# Side-chain substitutions in a nanobody against a peptidase M41 domain

The target was a peptidase M41 domain-containing protein from Rhizobiaceae, and the sequence used may represent one domain of it. The site comprised an exposed strand edge and neighbouring helices with both hydrophobic and acidic surfaces.

Target sequence: MSESTTFDIAKSEAISDVALHEAAHALAALGHGIGVLYVNRSEVGLQSPDDLLERGRHHGAIATAYAITALAGHAAAPPTGLSKSDELLLEHAFFLGSWSDPHDELRRAFSVLAEDFVHSHRKEIEHLAGILDQRRSLKGAEIAEIFRRCGGDD

Starting nanobody: QVQLQESGGGLVQAGGSLRLSCTTSGFTFRDYYMSWFRQAPGEEREFVGEISKDISKTRYADSVKGRFTISRDNAKNTFYLQMNSLKTEDTAVYYCARPDRIILSRYSSSPFDPWGQGTQVTVSS

Predicted complex (target, then binder):
């Protein structure tokens, strides 16, 4: 191992929890048919649910996709918790889904699905998170390309 | 460009009523969900309520249910908040928001973008 590589690793090569959090949001969105506009270590921009409704996708499927996406960041990086915007997106997803069930039970179910997504795509999430720690922001086309190369979508 | 402008705020005695308006331009208003938020001094922004684009569904925060009513007039590109039975706890700056673009941010209290500039509501006892 070169001295330069050792120095770089000690300095900043660890994948940060915040990068894992945002990478999980982005990949959960893509994995559930939600367009990703951009992602960085602080936030992710997502396609509007209204766009998906206009394309004829069922409101329950859309709501499920946004609920899993809202919970994916915490699932991938538990120390980061849920942000207020994550919580409000989850509540908006319940509104889109028109579900009458107790929201606590639905929240637990979607948390399990978010955890399952994160487990199944851990390699892709860590790869994207590593790129986010090195680059400041990625646009949707770049994220989709990375997901294709890394995840074996072939 | 997208613009949201709140109006109708003011000073009102407890038990009174106000109607807030959010006038919009720069987008096809009838195609969007619309939301109201409020922020009291020193507090985070708090969700108040939202209405679906087809007007079939509304929802409200527990603190305002039964007192506040959201409506929209698609012909005027305007979104309303009717506030009845006002309490001193309702004192806040009220914002309309379009939940069209979803932004999940670690430093934001809402995923919705864009926002209006807000209108002050003050309820005196």
């Amino acid at each position: 191992m070169s001295e330069s590589t050792t120095f770089d690793i000690a300095k900043s090569e660890a994948i940060s929890d915040v990068a894992l959090h945002e990478a999980a949001h982005a990949l959960a969105a893509l994995g559930h048919g939600i367009g990703v506009l951009y992602v960085n270590r602080s936030e992710v921009g997502l396609q509007s649910p209204d766009d998906l409704l206009e394309r004829g996708r069922h409101h329950g499927a859309i709501a499920t996709a946004y609920a899993i996406t809202a919970l994916a960041g915490h699932a991938a990086a538990p120390p980061t918790g849920l942000s207020k915007s994550d919580e409000l997106l989850l509540e908006h997803a319940f509104f889109l889904g028109s579900w009458s069930d107790p929201h606590d039970e639905l929240r637990r179910a979607f948390s399990v699905l978010a955890e399952d997504f994160v487990h199944s795509h851990r390699k892709e999430i860590e790869h994207l998170a590593g790129i986010l720690d090195q680059r400041r922001s990625l646009k949707g086309a770049e994220i989709a390309e990375i997901f294709r190369r890394c995840g074996g979508d072939d | 460009q997208v613009q949201l402008q709140e109006s109708g705020g003011g000073l009102v005695q407890a038990g009174g009523s106000l109607r807030l308006s959010c006038t919009t331009s720069g987008f096809t208003f009838r195609d969007y969900y619309m939301s109201w938020f409020r922020q009291a001094p020193g507090e985070e922004r708090e969700f108040v309520g939202e209405i679906s684009k087809d007007i079939s569904k509304t929802r409200y925060a527990d603190s305002v249910k039964g007192r506040f009513t959201i409506s929209r007039d698609n012909a005027k590109n305007t979104f309303y908040l009717q506030m009845n039975s006002l309490k001193t706890e309702d004192t806040a700056v009220y914002y309309c928001a379009r939940p069209d673009r979803i932004i999940l941010s670690r430093y934001s209290s809402s995923p919705f973008d864009p926002w209006g500039q807000g209108t002050q509501v003050t309820v005196s006892s």

All structures were computed, and each reported effect reflects a prediction about the interface rather than a measurement. Residues are numbered sequentially along each chain, not by an antibody scheme, and belong to the nanobody unless assigned to the target. Each step made two substitutions in the running best, which changed only when the prediction improved.

## CDR3 and its neighbours

In step 1, the predicted grip of the Ile103Tyr/Leu104Tyr variant loosened greatly. In CDR3, Ile103 had rested on target Glu43, while Leu104 had occupied a pocket formed by target His25, Val44, Leu46, Ser85 and Leu89. The variant could not be placed reliably, so crowding of that pocket was only a possible explanation.

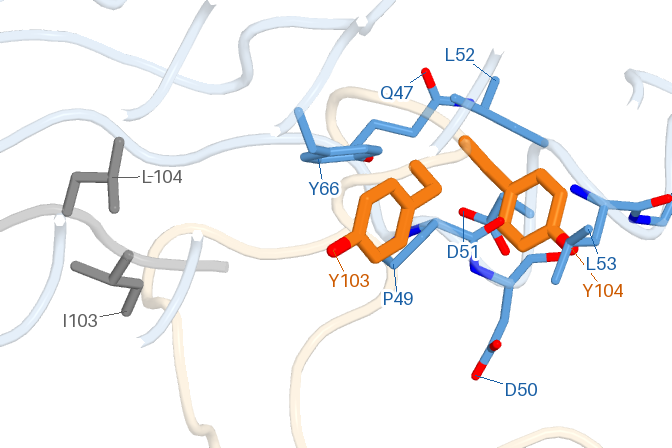
Ile103Tyr and Leu104Tyr are overlaid on the earlier pose with target Gln47, Pro49 and Tyr66, showing old side chains in gray, new ones in orange and target residues in blue. The close-ups each come from a single predicted structure, whose polar contacts are dashed; only those that persist from model to model count as bonds in the text.

What Ile102Tyr/Tyr107His did in step 2 was sharply reduce predicted binding. Tyr102 kept the isoleucine's contacts with target Leu46, Pro49 and Leu89 and hydrogen-bonded to target His92, which lost its contact with binder Phe112. His107 replaced packing on target Ser42 with a hydrogen bond. The new bonds apparently did not compensate for disturbed packing.

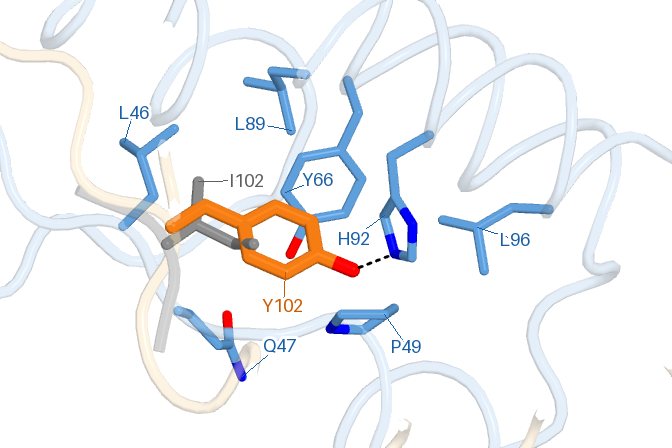
Ile102Tyr is shown with target Leu46, Pro49, Leu89 and His92.

In silico, Tyr33Leu/Pro111Val lowered affinity in step 3. In CDR1, Leu33 still met target His92 and Phe95 but no longer reached Asp50 or Leu96. In CDR3, Val111 lost the proline's contact with target Leu89. Tyr32 gained a hydrogen bond to target Glu54, and neither substitution could be blamed alone.

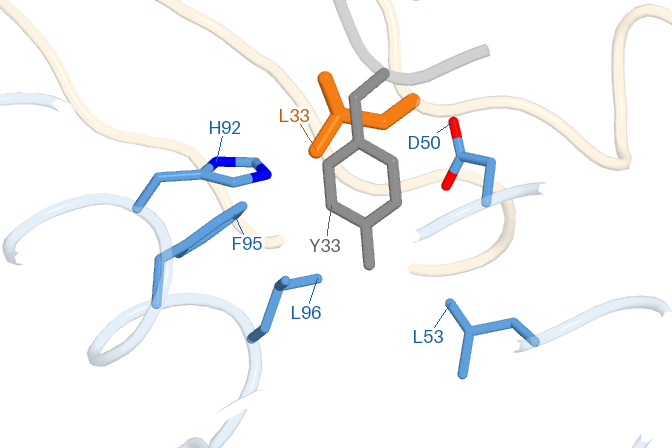
Tyr33Leu is shown with target Asp50, His92, Phe95 and Leu96.

In step 4, Pro99Glu/Arg101Lys was predicted to weaken binding. Pro99 had lacked a stable partner, whereas Glu99 hydrogen-bonded to target His92. Lys101 lay against target Leu37 as arginine had. These contacts did not explain the decline, although removing proline may have made CDR3 more flexible.

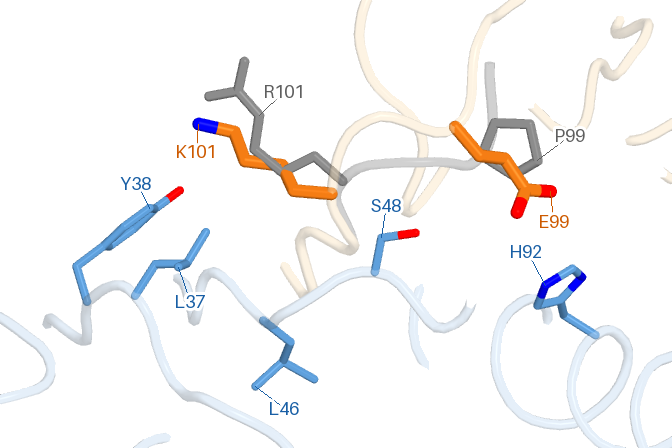
Pro99Glu and Arg101Lys are shown with target Leu37, Ser48 and His92.

## CDR1 and CDR2 along the helices

Engineered into the running best in step 5, Asp31Thr/Ile55Gly tightened modelled binding, and both were carried forward. Asp31 had placed a negative charge near target Glu54. Neutral Thr31 packed against that residue, plausibly relieving repulsion. Position 55 in CDR2 made no persistent contact before or after.

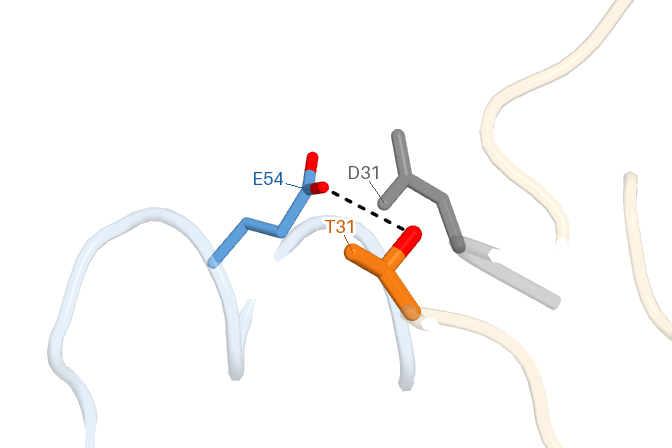
Asp31Thr is shown with target Glu54.

In step 6, the computed grip of the Phe29Leu/Lys53Arg variant tightened, making it the running best. Neither original residue had engaged the target consistently. Leu29 now lay against target Asp50 and Glu54, while Arg53 formed salt bridges to both and touched target Leu53. Either substitution could have supplied the gain.

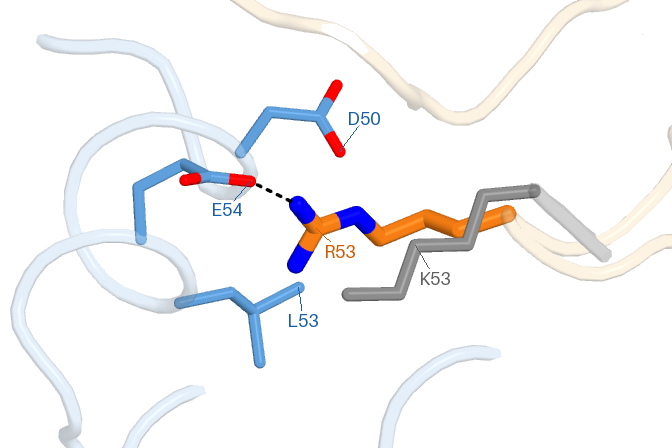
Lys53Arg is shown with target Asp50, Leu53 and Glu54.

What Arg30Ser/Tyr33Ser did in step 7 was leave predicted binding about as it was, so neither was kept. Position 30 remained unengaged. Ser33 gave up the ring's packing on target Leu53, His92, Phe95 and Leu96, but added a side-chain hydrogen bond to target Asp50 beside the existing backbone one, possibly an even trade. Arg53 went from a salt bridge to simple packing on that aspartate.

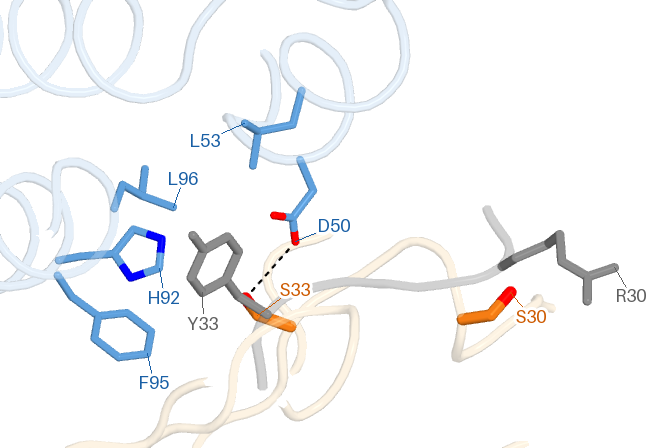
Arg30Ser and Tyr33Ser are shown with target Asp50, Leu53, His92 and Phe95.

In step 8, Tyr32Lys/Arg59Leu greatly lowered affinity in silico. Lys32 preserved contact with target Asp50 and added a salt bridge to target Asp51. Leu59 retained target Phe95 but lost Glu91, an acidic partner presumably better suited to arginine. Leu29 also disengaged, and Arg53 lost its bridge to target Glu54.

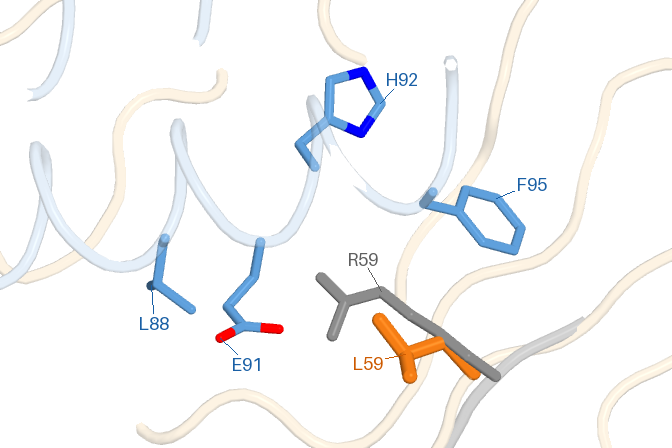
Arg59Leu is shown with target Glu91 and Phe95.

## The pocket and the surrounding helical faces

In step 9, Leu104Ile/Ser108Thr was predicted to weaken binding. Ile104 kept the backbone hydrogen bond to target Val44 but stopped packing on Val44 and Leu46, suggesting that its branching fitted the pocket less well. Position 108 remained peripheral, and Leu29 lost its contacts.

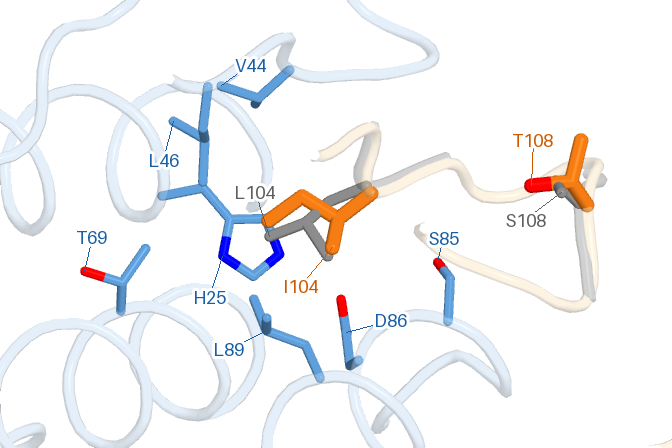
Leu104Ile and Ser108Thr are shown with target His25, Val44, Leu46 and Ser85.

Introduced in step 10, Arg53Glu/Arg101Gln roughly preserved modelled binding and was not adopted. Gln101 still rested on target Leu37, while Glu53 lost all the arginine's contacts. New contacts from Leu29 to target Asp51 and from Tyr32 to target Asp50 and Leu53 may have compensated. The Arg53 salt bridges thus appeared dispensable.

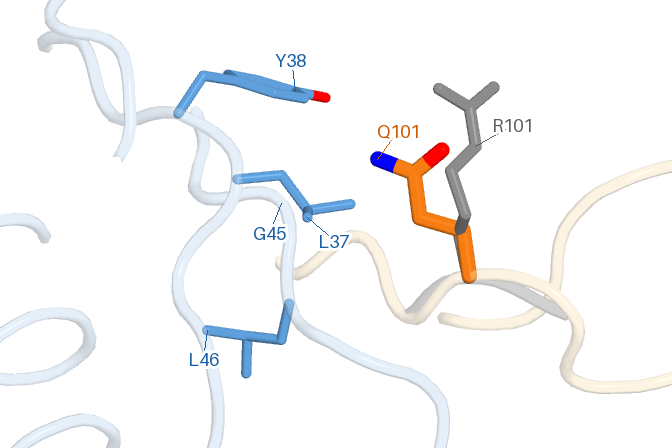
Arg101Gln is shown with target Leu37, Tyr38 and Leu46.

In step 11, the predicted grip of the Glu50Phe/Pro111Gln variant loosened markedly. In CDR2, Phe50 packed against target His92 and Phe95 but could not reproduce the glutamate's hydrogen bond to the histidine. Gln111 lost the proline's seat on target Ser85, Leu88 and Leu89. Either loss could have mattered, and Leu29 and Tyr33 also shed contacts.

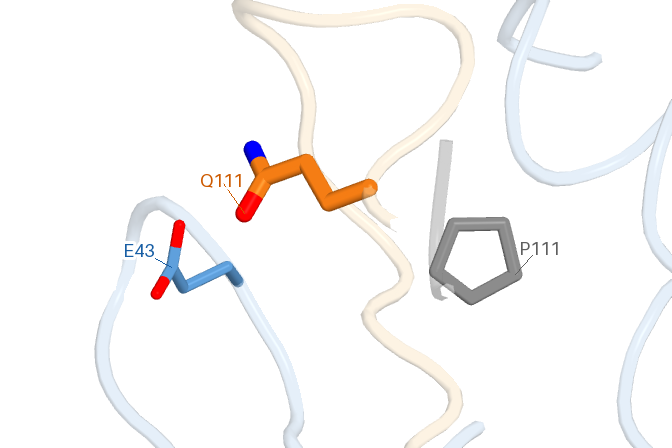
Pro111Gln is shown with target Glu43, with the old binder laid onto the new pose.

What Thr31Asp/Arg53Lys did in step 12 was reduce predicted binding. Thr31 had only grazed target Asp50, and Asp31 restored the like charge near target Glu54. Lys53 merely brushed the helix that arginine had bridged, while Leu29 disengaged and Tyr33 lost its backbone hydrogen bond. Renewed repulsion would fit step 5, but was not isolated.

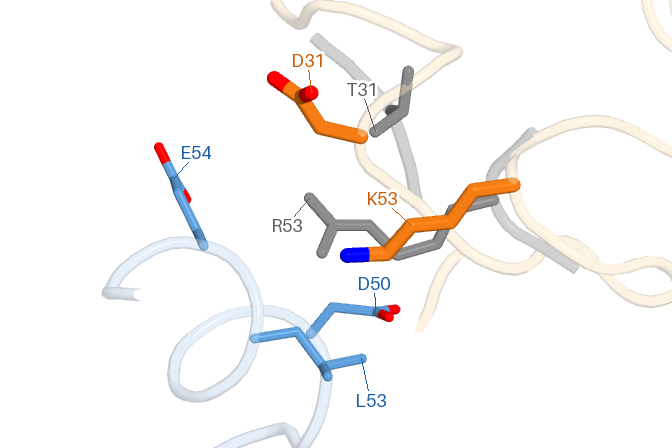
Thr31Asp and Arg53Lys are shown with target Asp50, Leu53 and Glu54.

In silico, Arg53Trp/Ser108Asn lowered affinity in step 13. Trp53 found no lasting partner, Asn108 remained marginal, and Arg98 took over the salt bridge to target Asp50. Given step 10, the cost may have arisen elsewhere: Leu29 and Tyr33 lost contacts with target Asp50, and Lys57 lost its hydrogen bond to target Ser98.

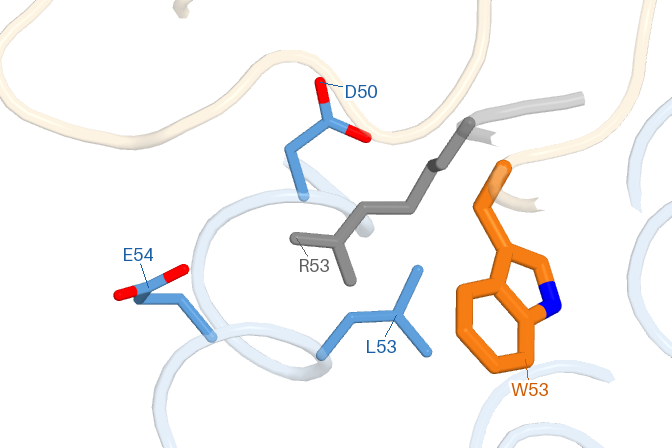
Arg53Trp is shown with target Asp50, Leu53 and Glu54.

In step 14, Thr58Ile/Leu104Tyr was predicted to weaken binding severely. Position 58 only skimmed target Phe95 in either form. Tyr104 reached target Thr69 and Ala70 but surrendered the leucine's packing on target Val44 and Ser85, and CDR1 lost contacts too. With steps 1 and 9, this suggested a pocket selective for leucine's shape.

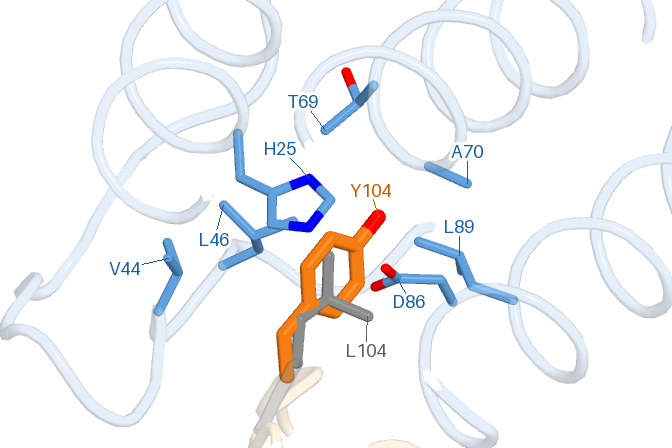
Leu104Tyr is shown with target His25, Val44, Thr69 and Ala70.

## The acidic patch and other polar contacts

Engineered into the running best in step 15, Tyr32Lys/Tyr33Ser tightened modelled binding, and both were retained. Lys32 added a salt bridge to target Asp51, and Ser33 exchanged aromatic packing for a hydrogen bond to target Asp50. Arg30 now bridged to target Glu54, although Leu29 disengaged and Arg53 only packed on target Asp50.

Each substitution had appeared earlier without benefit, so their partners probably mattered: step 7 had also removed Arg30, and step 8 had removed Arg59. The two may also have cooperated.

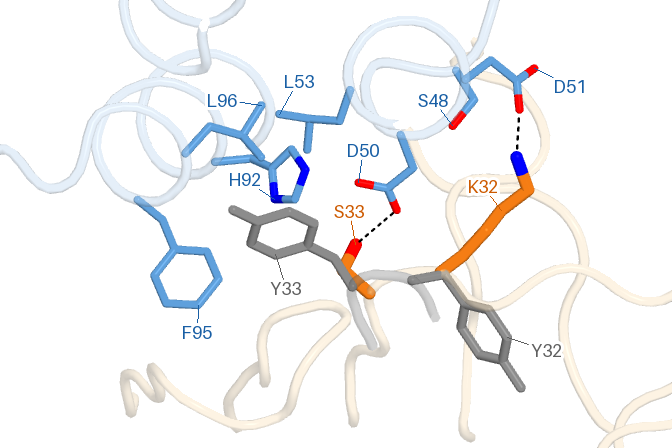
Tyr32Lys and Tyr33Ser are shown with target Asp50, Asp51, His92 and Phe95.

In step 16, the computed grip of the Pro99Asp/Ser105His variant neither tightened nor loosened appreciably, and the running best stood. Both positions kept their backbone hydrogen bonds. Asp99 gained a bond to target His92, and His105 packed on target Ser42 and Glu43. Repulsion between Asp99 and target Asp50, with lost packing at Lys32, Leu104 and Tyr107, may have offset these gains.

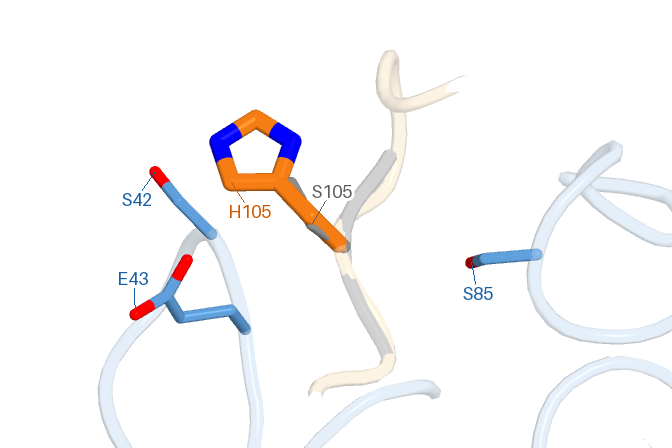
Ser105His is shown with target Ser42, Glu43 and Ser85.

In step 17, Glu50Thr/Asp100Tyr greatly lowered affinity in silico. The shorter Thr50 still touched target Phe95 but lost the hydrogen bond to target His92, and framework Phe37 left target Leu88. Position 100 made only glancing contact before and after, which pointed tentatively to Glu50 as the more important loss.

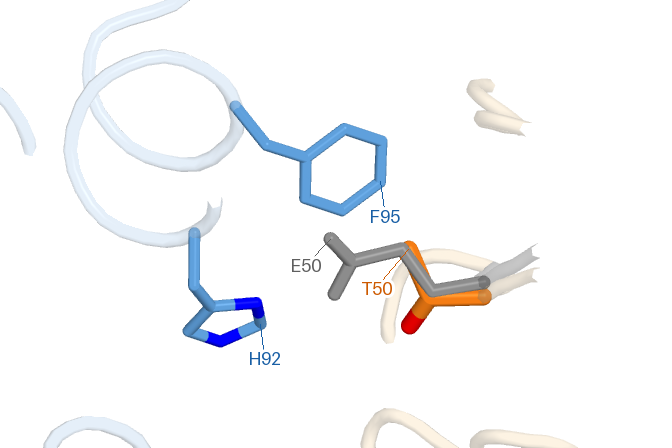
Glu50Thr is shown with target His92 and Phe95.

In step 18, Glu50Arg/Tyr107Asn was predicted to weaken binding. Arg50 retained a hydrogen bond to target His92 and packing on Phe95, but Arg59 left target Glu91, perhaps displaced by the added positive charge. Asn107 scarcely reached target Ser42, where tyrosine had packed. A bond to the histidine was therefore not enough to protect this pair.

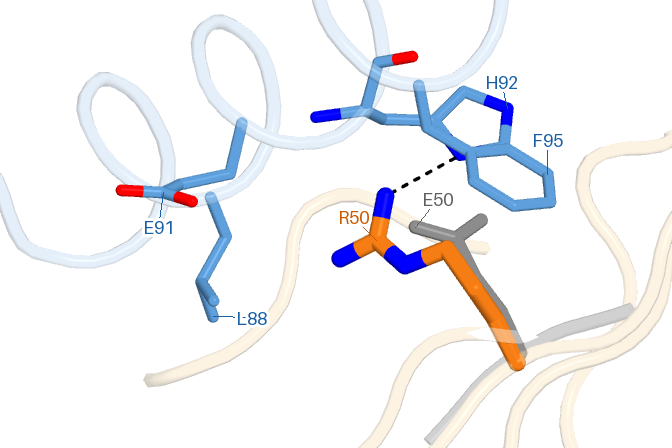
Glu50Arg is shown with target Glu91, His92 and Phe95.

## The interface as a whole

The best design came from step 15 and carried Phe29Leu, Asp31Thr, Tyr32Lys, Tyr33Ser, Lys53Arg and Ile55Gly. Its interface was modelled with confidence, and its predicted binding was far better than at the start.

Final nanobody: QVQLQESGGGLVQAGGSLRLSCTTSGFTLRTKSMSWFRQAPGEEREFVGEISRDGSKTRYADSVKGRFTISRDNAKNTFYLQMNSLKTEDTAVYYCARPDRIILSRYSSSPFDPWGQGTQVTVSS

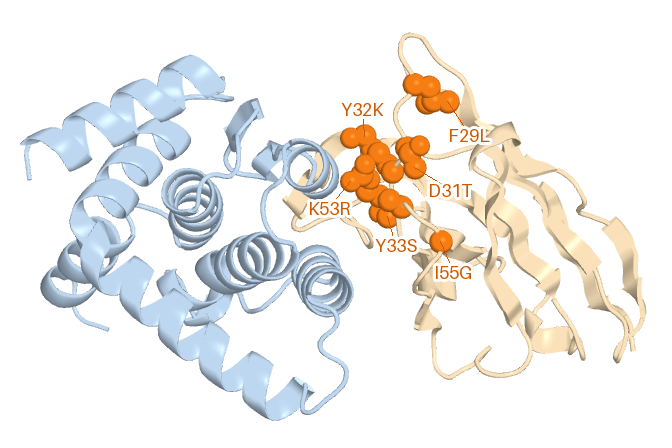
The final complex is shown with the target in pale blue, the binder in pale orange and side chains that differ from the start as orange spheres.

Because substitutions came in pairs, preferences at single positions remained inferences. The predictions favored the original CDR3, with aliphatic Ile102 and Leu104 pairing their backbones with target Leu46 and Val44, Leu104 filling the pocket, Tyr107 against target Ser42, and Pro111 on target Leu88 and Leu89. In CDR2, they favored Glu50 as a hydrogen-bond partner for target His92, and the long, basic Arg59 across target Glu91 and Phe95.

The predicted gains centred on target Asp50, Asp51 and Glu54. This acidic patch was best matched by basic side chains at binder positions 30 and 32, neutral threonine at 31, a small hydroxyl at 33 and, less strictly, arginine at 53. The predictions argued against an acid at 31, tyrosine at 102 or 104, isoleucine at 104, and replacement of Glu50, Arg59 or Pro111.